Designing a minibinder against a Jannaschia protein

Our target was a peptidoglycan binding domain-containing protein from Jannaschia, possibly a single domain of it. The site was a largely helical surface that mixed hydrophobic patches with polar and acidic side chains.

The target sequence was: MRRGLIALACVASPALAQDQVPPPDYFVTSAMETSTAQILAVNCATISINPGAMSRASEIVLDQLEQDGFTPENLVTRMADPSDAIGALQDAFLSKHGLADGATEDLVCAAAAREIEEGTGIGALLLEVGE

We began with this 89-residue minibinder: QFWLFKLLKKKYKEKVNDDDDDDDDDEEFLRALLLVYSLLPPFVYADDDDDDEEKKEEVEKIVKKYLKNLPDDKIELAIDIIEDALFNQ

Computed backbone of the complex, before any changes:
């Protein structure tokens, strides 16, 4: 008698399985910030990654993902594709600094320095090194 | 365009040789790469003294942890792509 009702509740789980969760804003923001900081540091000799800041920012995101029910086992299947959202944030960053493919090192360094000065999420991941 | 996703897709195409590009499998796999790559900074930047081999070993552990439900050949492919993206930009 009640087994059919329990089975219908379990079938509701497959309806949820169509059912990726939107990528959380904090994950999208962190993925953009960490990847952009890495690209800036690679392309500008006077900028380096702050390894403690990078590690702490990513650990906060991992902690929050876990609190929101993302596990190693379900991350890939449960989170909806974040690539468009991350790309939109990165495009805004490129537009802010006038960057394009083949941007000069001077422009890349100026963008990084500006992010540091403004104290943005990207800037918090970076250090100016001498020279 | 999103630099990292474009990079990962480029690296993927270089290794797959284009003989079986089923859209659904490719899209799901590339999304998995993006997600795992986005989680790697703590493991890549944890210690300044590590050489690239120690960092690669840590990357392999994390990729295997998050993608353990894939066949072994897919896991090895993912490791190859992610290491290329991290260390050979």
């Amino acid at each position: 008698m009640r087994r059919g009702l329990i089975a219908l509740a379990c079938v509701a789980s497959p309806a949820l399985a169509q059912d990726q969760v939107p990528p959380p804003d904090y994950f999208v923001t962190s993925a953009m910030e960490t990847s952009t900081a890495q690209i800036l540091a690679v392309n500008c000799a006077t900028i380096s990654i702050n390894p403690g800041a990078m590690s702490r920012a990513s650990e906060i995101v991992l902690d929050q993902l876990e609190q929101d029910g993302f596990t190693p086992e379900n991350l890939v299947t449960r989170m909806a594709d974040p690539s468009d959202a991350i790309g939109a944030l990165q495009d805004a960053f490129l537009s802010k600094h006038g960057l394009a493919d083949g941007a000069t090192e001077d422009l890349v360094c100026a963008a990084a320095a500006r992010e540091i000065e403004e104290g943005t999420g990207i800037g918090a991941l970076l250090l100016e090194v001498g020279e | 365009q999103f630099w990292l996703f474009k990079l990962l897709k480029k690296k993927y195409k270089e290794k797959v040789n284009d003989d079986d590009d089923d859209d659904d499998d490719d899209e799901e796999f590339l999304r998995a790469l993006l997600l795992v790559y986005s989680l790697l900074p703590p493991f890549v930047y944890a210690d300044d003294d590590d050489d690239d081999e120690e960092k690669k070993e840590e990357v392999e552990k994390i990729v295997k942890k998050y993608l353990k439900n894939l066949p072994d050949d897919k896991i090895e492919l993912a490791i190859d792509i992610i290491e290329d993206a991290l260390f050979n930009q």

Nothing was tested at the bench, so every structure and every change in binding here is a model's prediction.

At the outset, the binder's second helix laid L35, S38 and L39 against a hydrophobic patch formed by target F27, L62, L75, V76, M79 and P82. The following loop reached target M54 and S58, the binder's N-terminus lay beside target Q90, and the end of its third helix sat near target P72. Each mutant was made from the best design so far, and substitutions were carried forward only where I say they were kept.

1. Y45K, in the loop after the second helix, left predicted affinity about the same. The tyrosine had rested on target I49, P51 and M54, whereas lysine found no steady partner. The pose shifted and binder L39 gained a backbone hydrogen bond to target S58, which may have offset the loss.

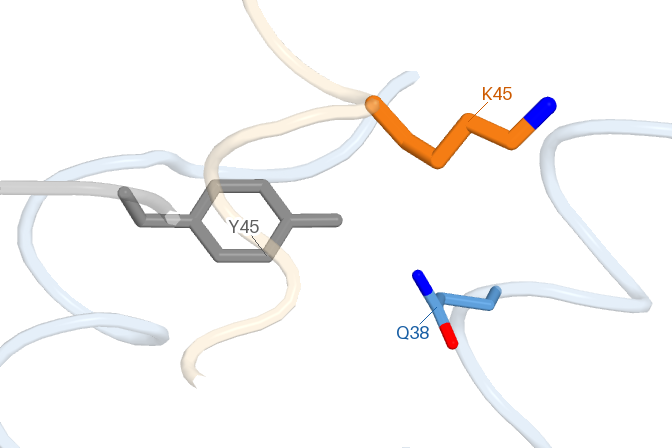
Y45K near target Q38, with the old binder laid onto the new pose, the old side chain gray, the new one orange and the target's residues blue. Each close-up shows one of several predicted models, with close polar atoms joined by dashes; some don't hold up in repeat predictions, and the text doesn't count them.

2. L39K in the second helix, together with L67K in the loop after the third, was inferior by the score. Binder L39 had nestled against target L62 and L75, while L67 only grazed target V76. The mutant could not be placed with confidence. A charge in that hydrophobic patch was plausibly costly, but neither substitution was tested alone.

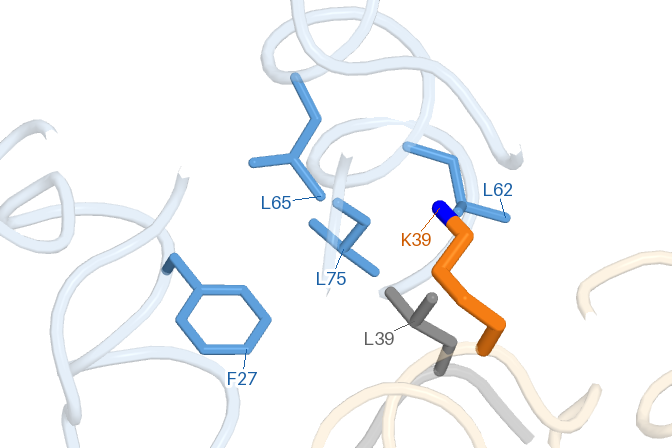
L39K, with the mutant laid onto the earlier pose, beside target F27, L62, L65 and L75.

3. With F2M, in the N-terminal loop, predicted affinity hardly moved. Phenylalanine had leaned on target Q90, and the more flexible methionine held no lasting contact. At this stage, the ring apparently contributed little.

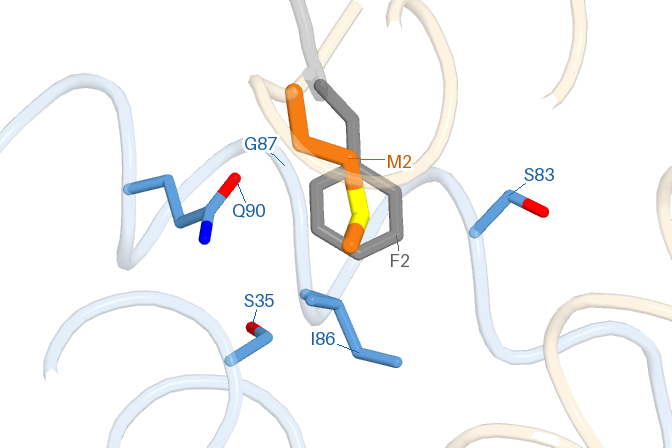
F2M with target S35, S83, I86, G87 and Q90.

4. L35I, in the second helix, gave a far higher predicted affinity and was kept. Both side chains touched target V76, M79 and P82, but isoleucine traded target F27 for L75, and binder L67 settled onto target V76. Branching closer to the backbone may have let the helix seat more comfortably, although these modest contact changes did not fully explain so large a gain.

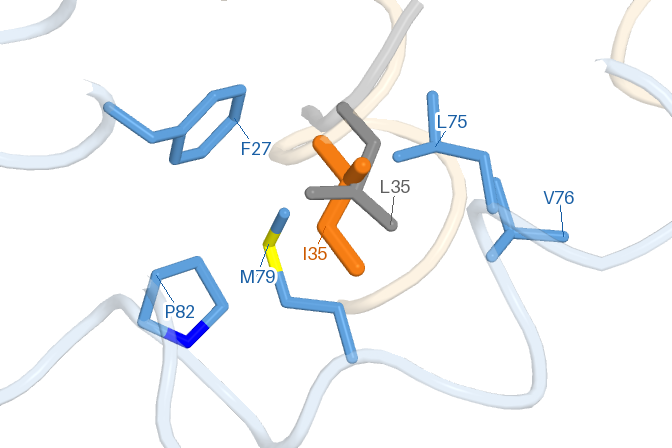
L35I among target F27, L75, V76, M79 and P82.

5. The next mutant paired W3K in the N-terminal loop with F5E in the first helix. It was superior by the score, and both were kept. Tryptophan had lain on target I39, Q90 and L94; lysine touched target G87 and Q90 and formed a salt bridge with D91. Glutamate met target S83, where phenylalanine had lacked a stable partner. Notice also that binder F2 took over target I39 and L94 and made a backbone hydrogen bond to Q90. The gain could have come from either substitution or from this rearrangement.

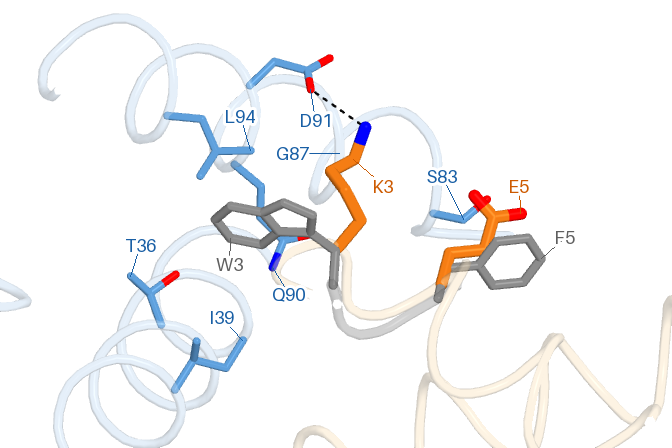
W3K and F5E with target I39, S83, G87, Q90, D91 and L94.

6. K68H, in the loop after the third helix, was level by the score. Histidine still touched target E73 but lost the lysine's salt bridge to it, suggesting that this charge pair was dispensable.

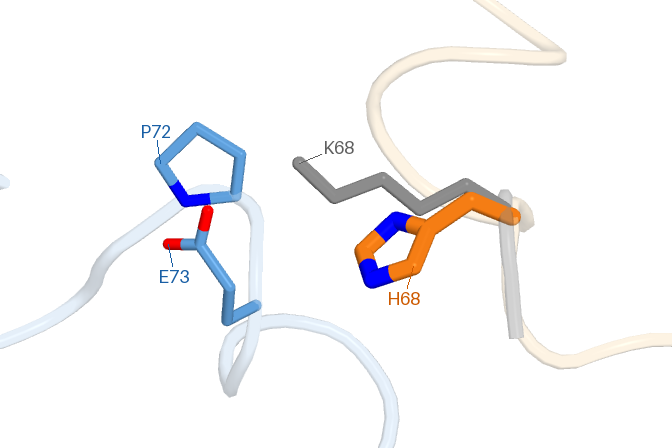
K68H beside target P72 and E73.

7. Predicted affinity also held steady with the loop substitution Y45H. The smaller ring gave up the tyrosine's contacts with target Q38 and M54, while binder V44 picked up target I49. As with lysine here, neighbouring residues seemed to compensate.

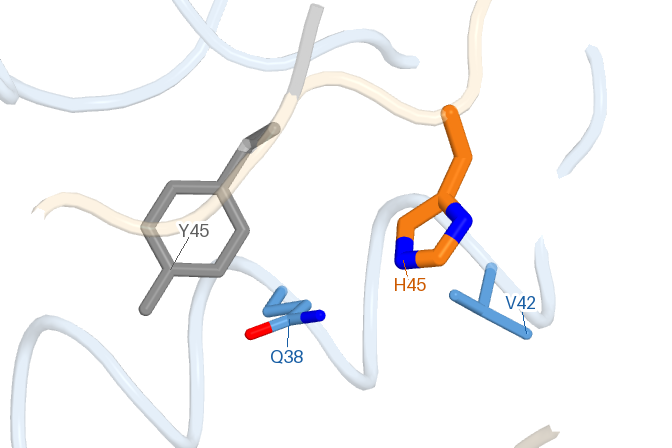
Y45H near target Q38 and V42, with the old binder laid onto the new pose.

8. L86Y, in the fourth helix, made no real difference to the score. Leucine had only brushed target Q38, and tyrosine made no consistent contact, as one might expect at the rim of an interface.

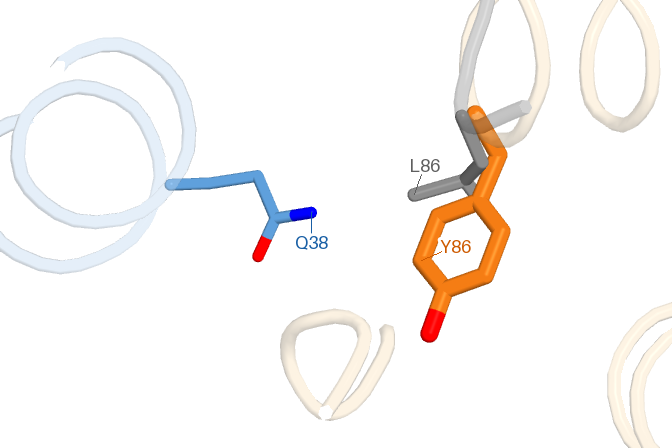
L86Y near target Q38.

9. Back in the second helix, I35K left predicted affinity essentially unchanged. Isoleucine by now touched target F27, L75, V76, M79 and P82. Lysine retained the last three and hydrogen-bonded to the backbone of target V76 and M79, as binder R31 lost those same bonds. Its hydrocarbon stem probably supplied packing while its charged tip found polar partners. So neither branching nor contact with target L75 appeared essential here.

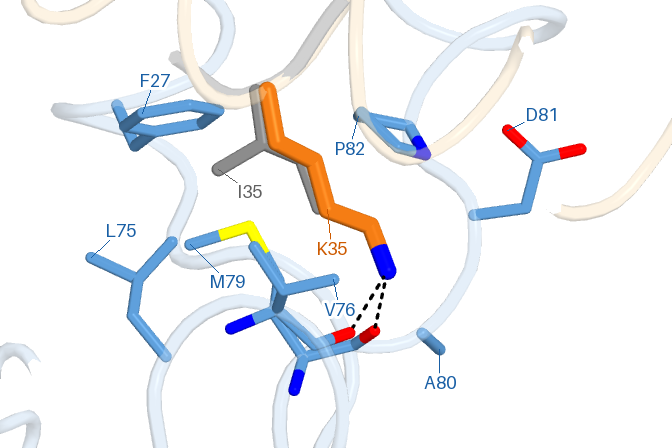
I35K among target F27, L75, V76, M79 and P82.

10. Q1S, at the binder's N-terminus, scored about the same as the best design so far. Glutamine and serine alike only skimmed target I39 and D101, so there was probably little to lose.

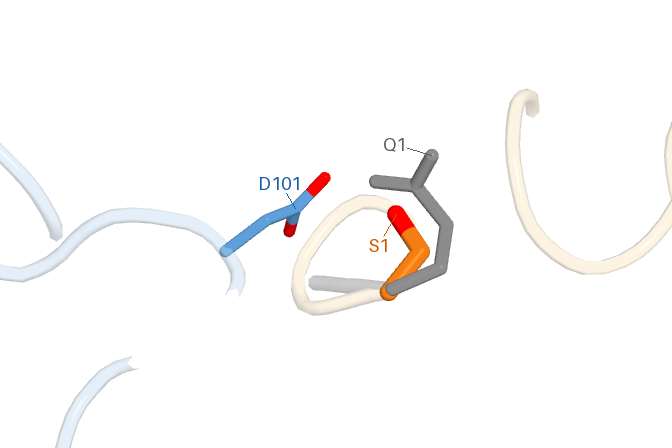
Q1S near target D101.

11. K3T and L4I, where the N-terminal loop entered the first helix, together had little effect on predicted affinity. Threonine stayed on target Q90 but lost target G87 and the salt bridge to D91. Isoleucine preserved the leucine's backbone hydrogen bond to target Q90 and added contact with target S35. Losses and gains may have balanced.

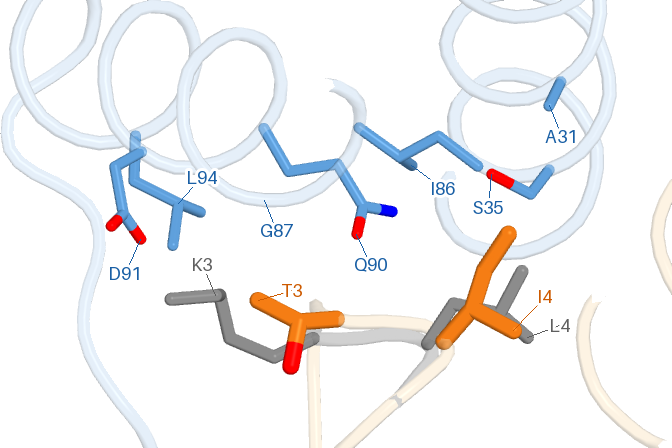
K3T and L4I with target S35, G87, Q90, D91 and L94.

12. K3N alone likewise tied by the score. Asparagine made only glancing contact with target G87 and Q90, and the bridge to target D91 was gone. This was cleaner evidence that the lysine's charge added little in the model.

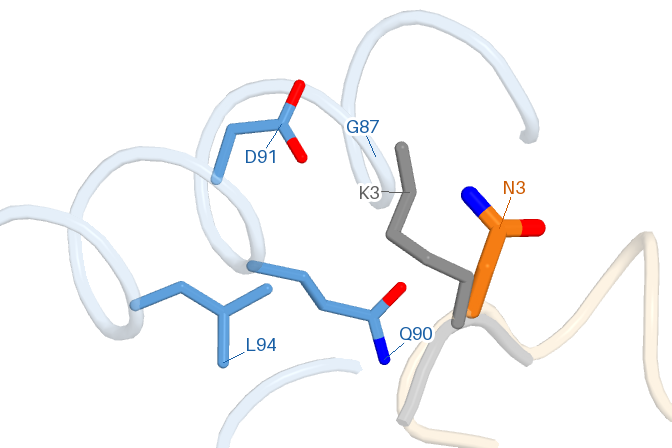
K3N with target G87, Q90, D91 and L94.

13. For P41K, in the loop after the second helix, predicted affinity stayed about where it was. Proline had scarcely reached target S58, whereas lysine lay against target S35 and Q38. Ordering a long, flexible side chain may have cost as much as those contacts returned.

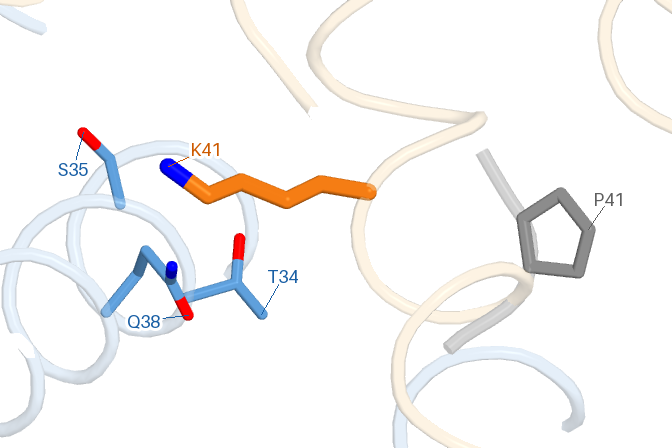
P41K near target T34, S35 and Q38, with the old binder laid onto the new pose.

14. K3W and I35L restored two starting residues, and predicted affinity was far lower. Tryptophan abandoned the lysine's contacts with target G87, Q90 and D91 and merely grazed target I39, while leucine lost target L75. Binder F2 and L4 also lost their backbone hydrogen bonds to target Q90. The result agreed with the earlier preference for isoleucine over leucine, but the loosened N-terminus may have mattered too.

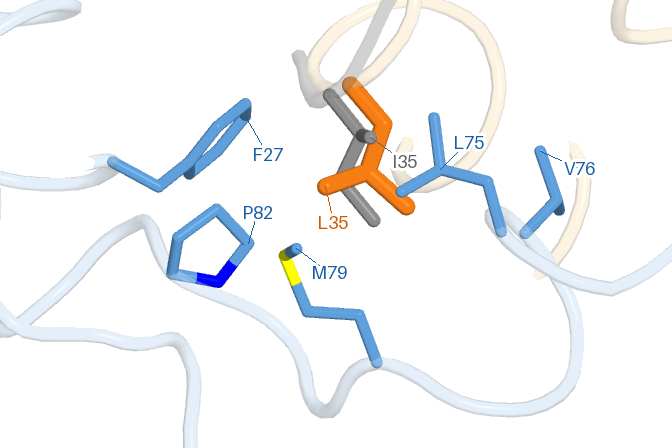
I35L among target F27, L75, V76, M79 and P82.

15. S38M, in the second helix, was far inferior by the score. Methionine touched target F27 and A31, just as serine had. However, binder A32 lost target V76, binder I35 lost target F27, and binder L4 lost its backbone hydrogen bond to target Q90. I read this as a tight space, where extra bulk wedged the surfaces apart.

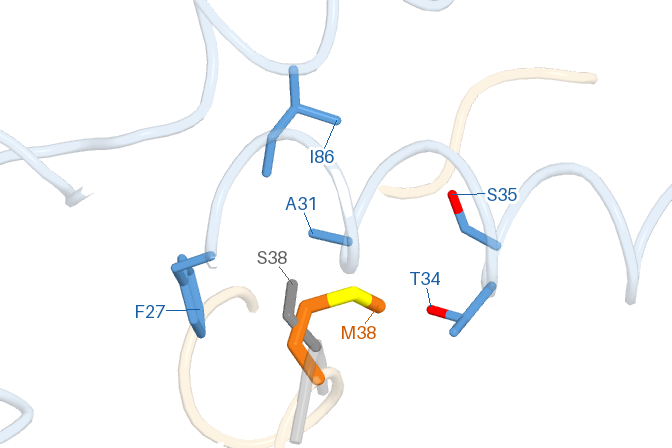
S38M with target F27, A31, T34, S35 and I86.

16. With K3Y, in the N-terminal loop, predicted affinity was higher, and the substitution was kept. Tyrosine gave up target G87 and the salt bridge, but lay across target Q90, D91 and L94 and hydrogen-bonded to D91. Binder F2 also reached target L99. A single ring seemed to cover this surface well while leaving room for F2, which the larger tryptophan may not have done.

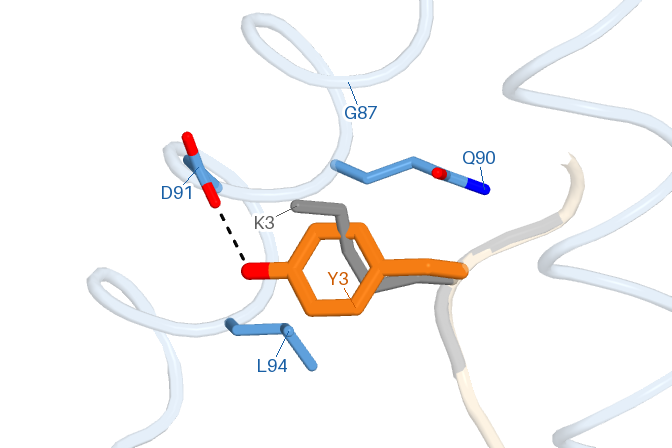
K3Y with target G87, Q90, D91 and L94.

17. Q1V with Y3F, both in that same loop, came out even by the score. Valine, like glutamine, hardly met target I39 and D101. Phenylalanine lost the hydrogen bond but still covered target Q90, D91 and L94, and added G87. That suggested the ring mattered more than its hydroxyl.

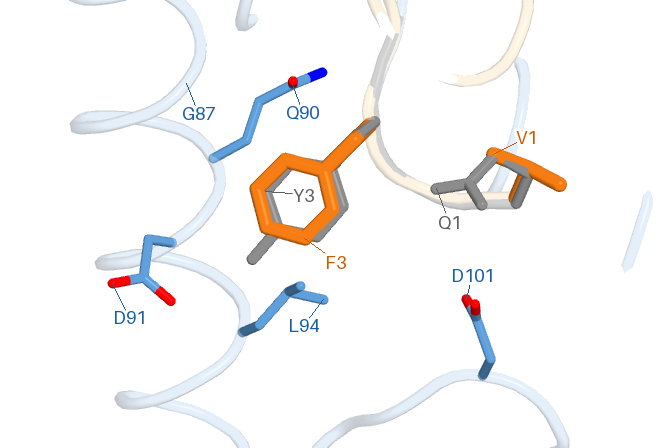
Y3F and Q1V with target G87, Q90, D91, L94 and D101.

The best design overall was mutant 16, which differed from the start by W3Y, F5E and L35I. Its predicted affinity was far higher than the starting design's, and its interface was modelled with confidence.

Its sequence was: QFYLEKLLKKKYKEKVNDDDDDDDDDEEFLRALLIVYSLLPPFVYADDDDDDEEKKEEVEKIVKKYLKNLPDDKIELAIDIIEDALFNQ

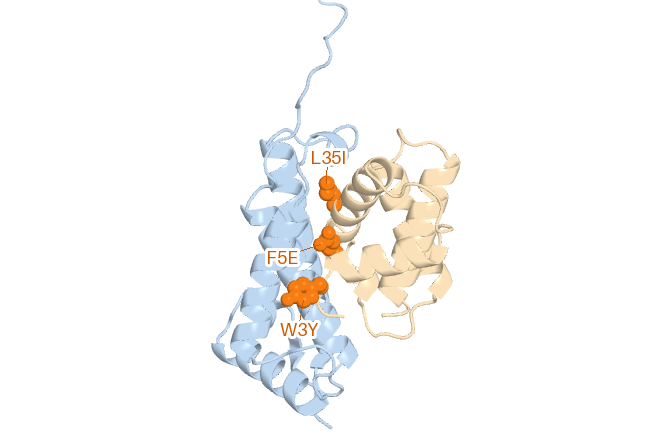
The whole final complex, with the target pale blue, the binder pale orange and the side chains that differ from the start shown as orange spheres.

So what did this target want from a binder? The predictions favored two anchors. One was the second helix, seated on the hydrophobic patch around target F27, L75, V76, M79 and P82. There, binder position 35 did much better with isoleucine than with leucine, and tolerated a lysine that could reach the target backbone. Position 38 favored a small serine, and position 39 was probably best left hydrophobic.

The other anchor was the N-terminus. Binder F2 rested on target I39, L94, L99 and A100, the backbones of binder F2 and L4 bonded to target Q90, and a tyrosine or phenylalanine at position 3 covered target D91 and L94. Binder E5 touched target S83, though its own contribution was never isolated. Binder positions 1, 41, 45, 68 and 86 tolerated what was tried, and the salt bridges tested counted for little. The predictions argued against bulk at binder position 38, lysines at 39 and 67 together, and leucine at 35, at least alongside tryptophan at 3.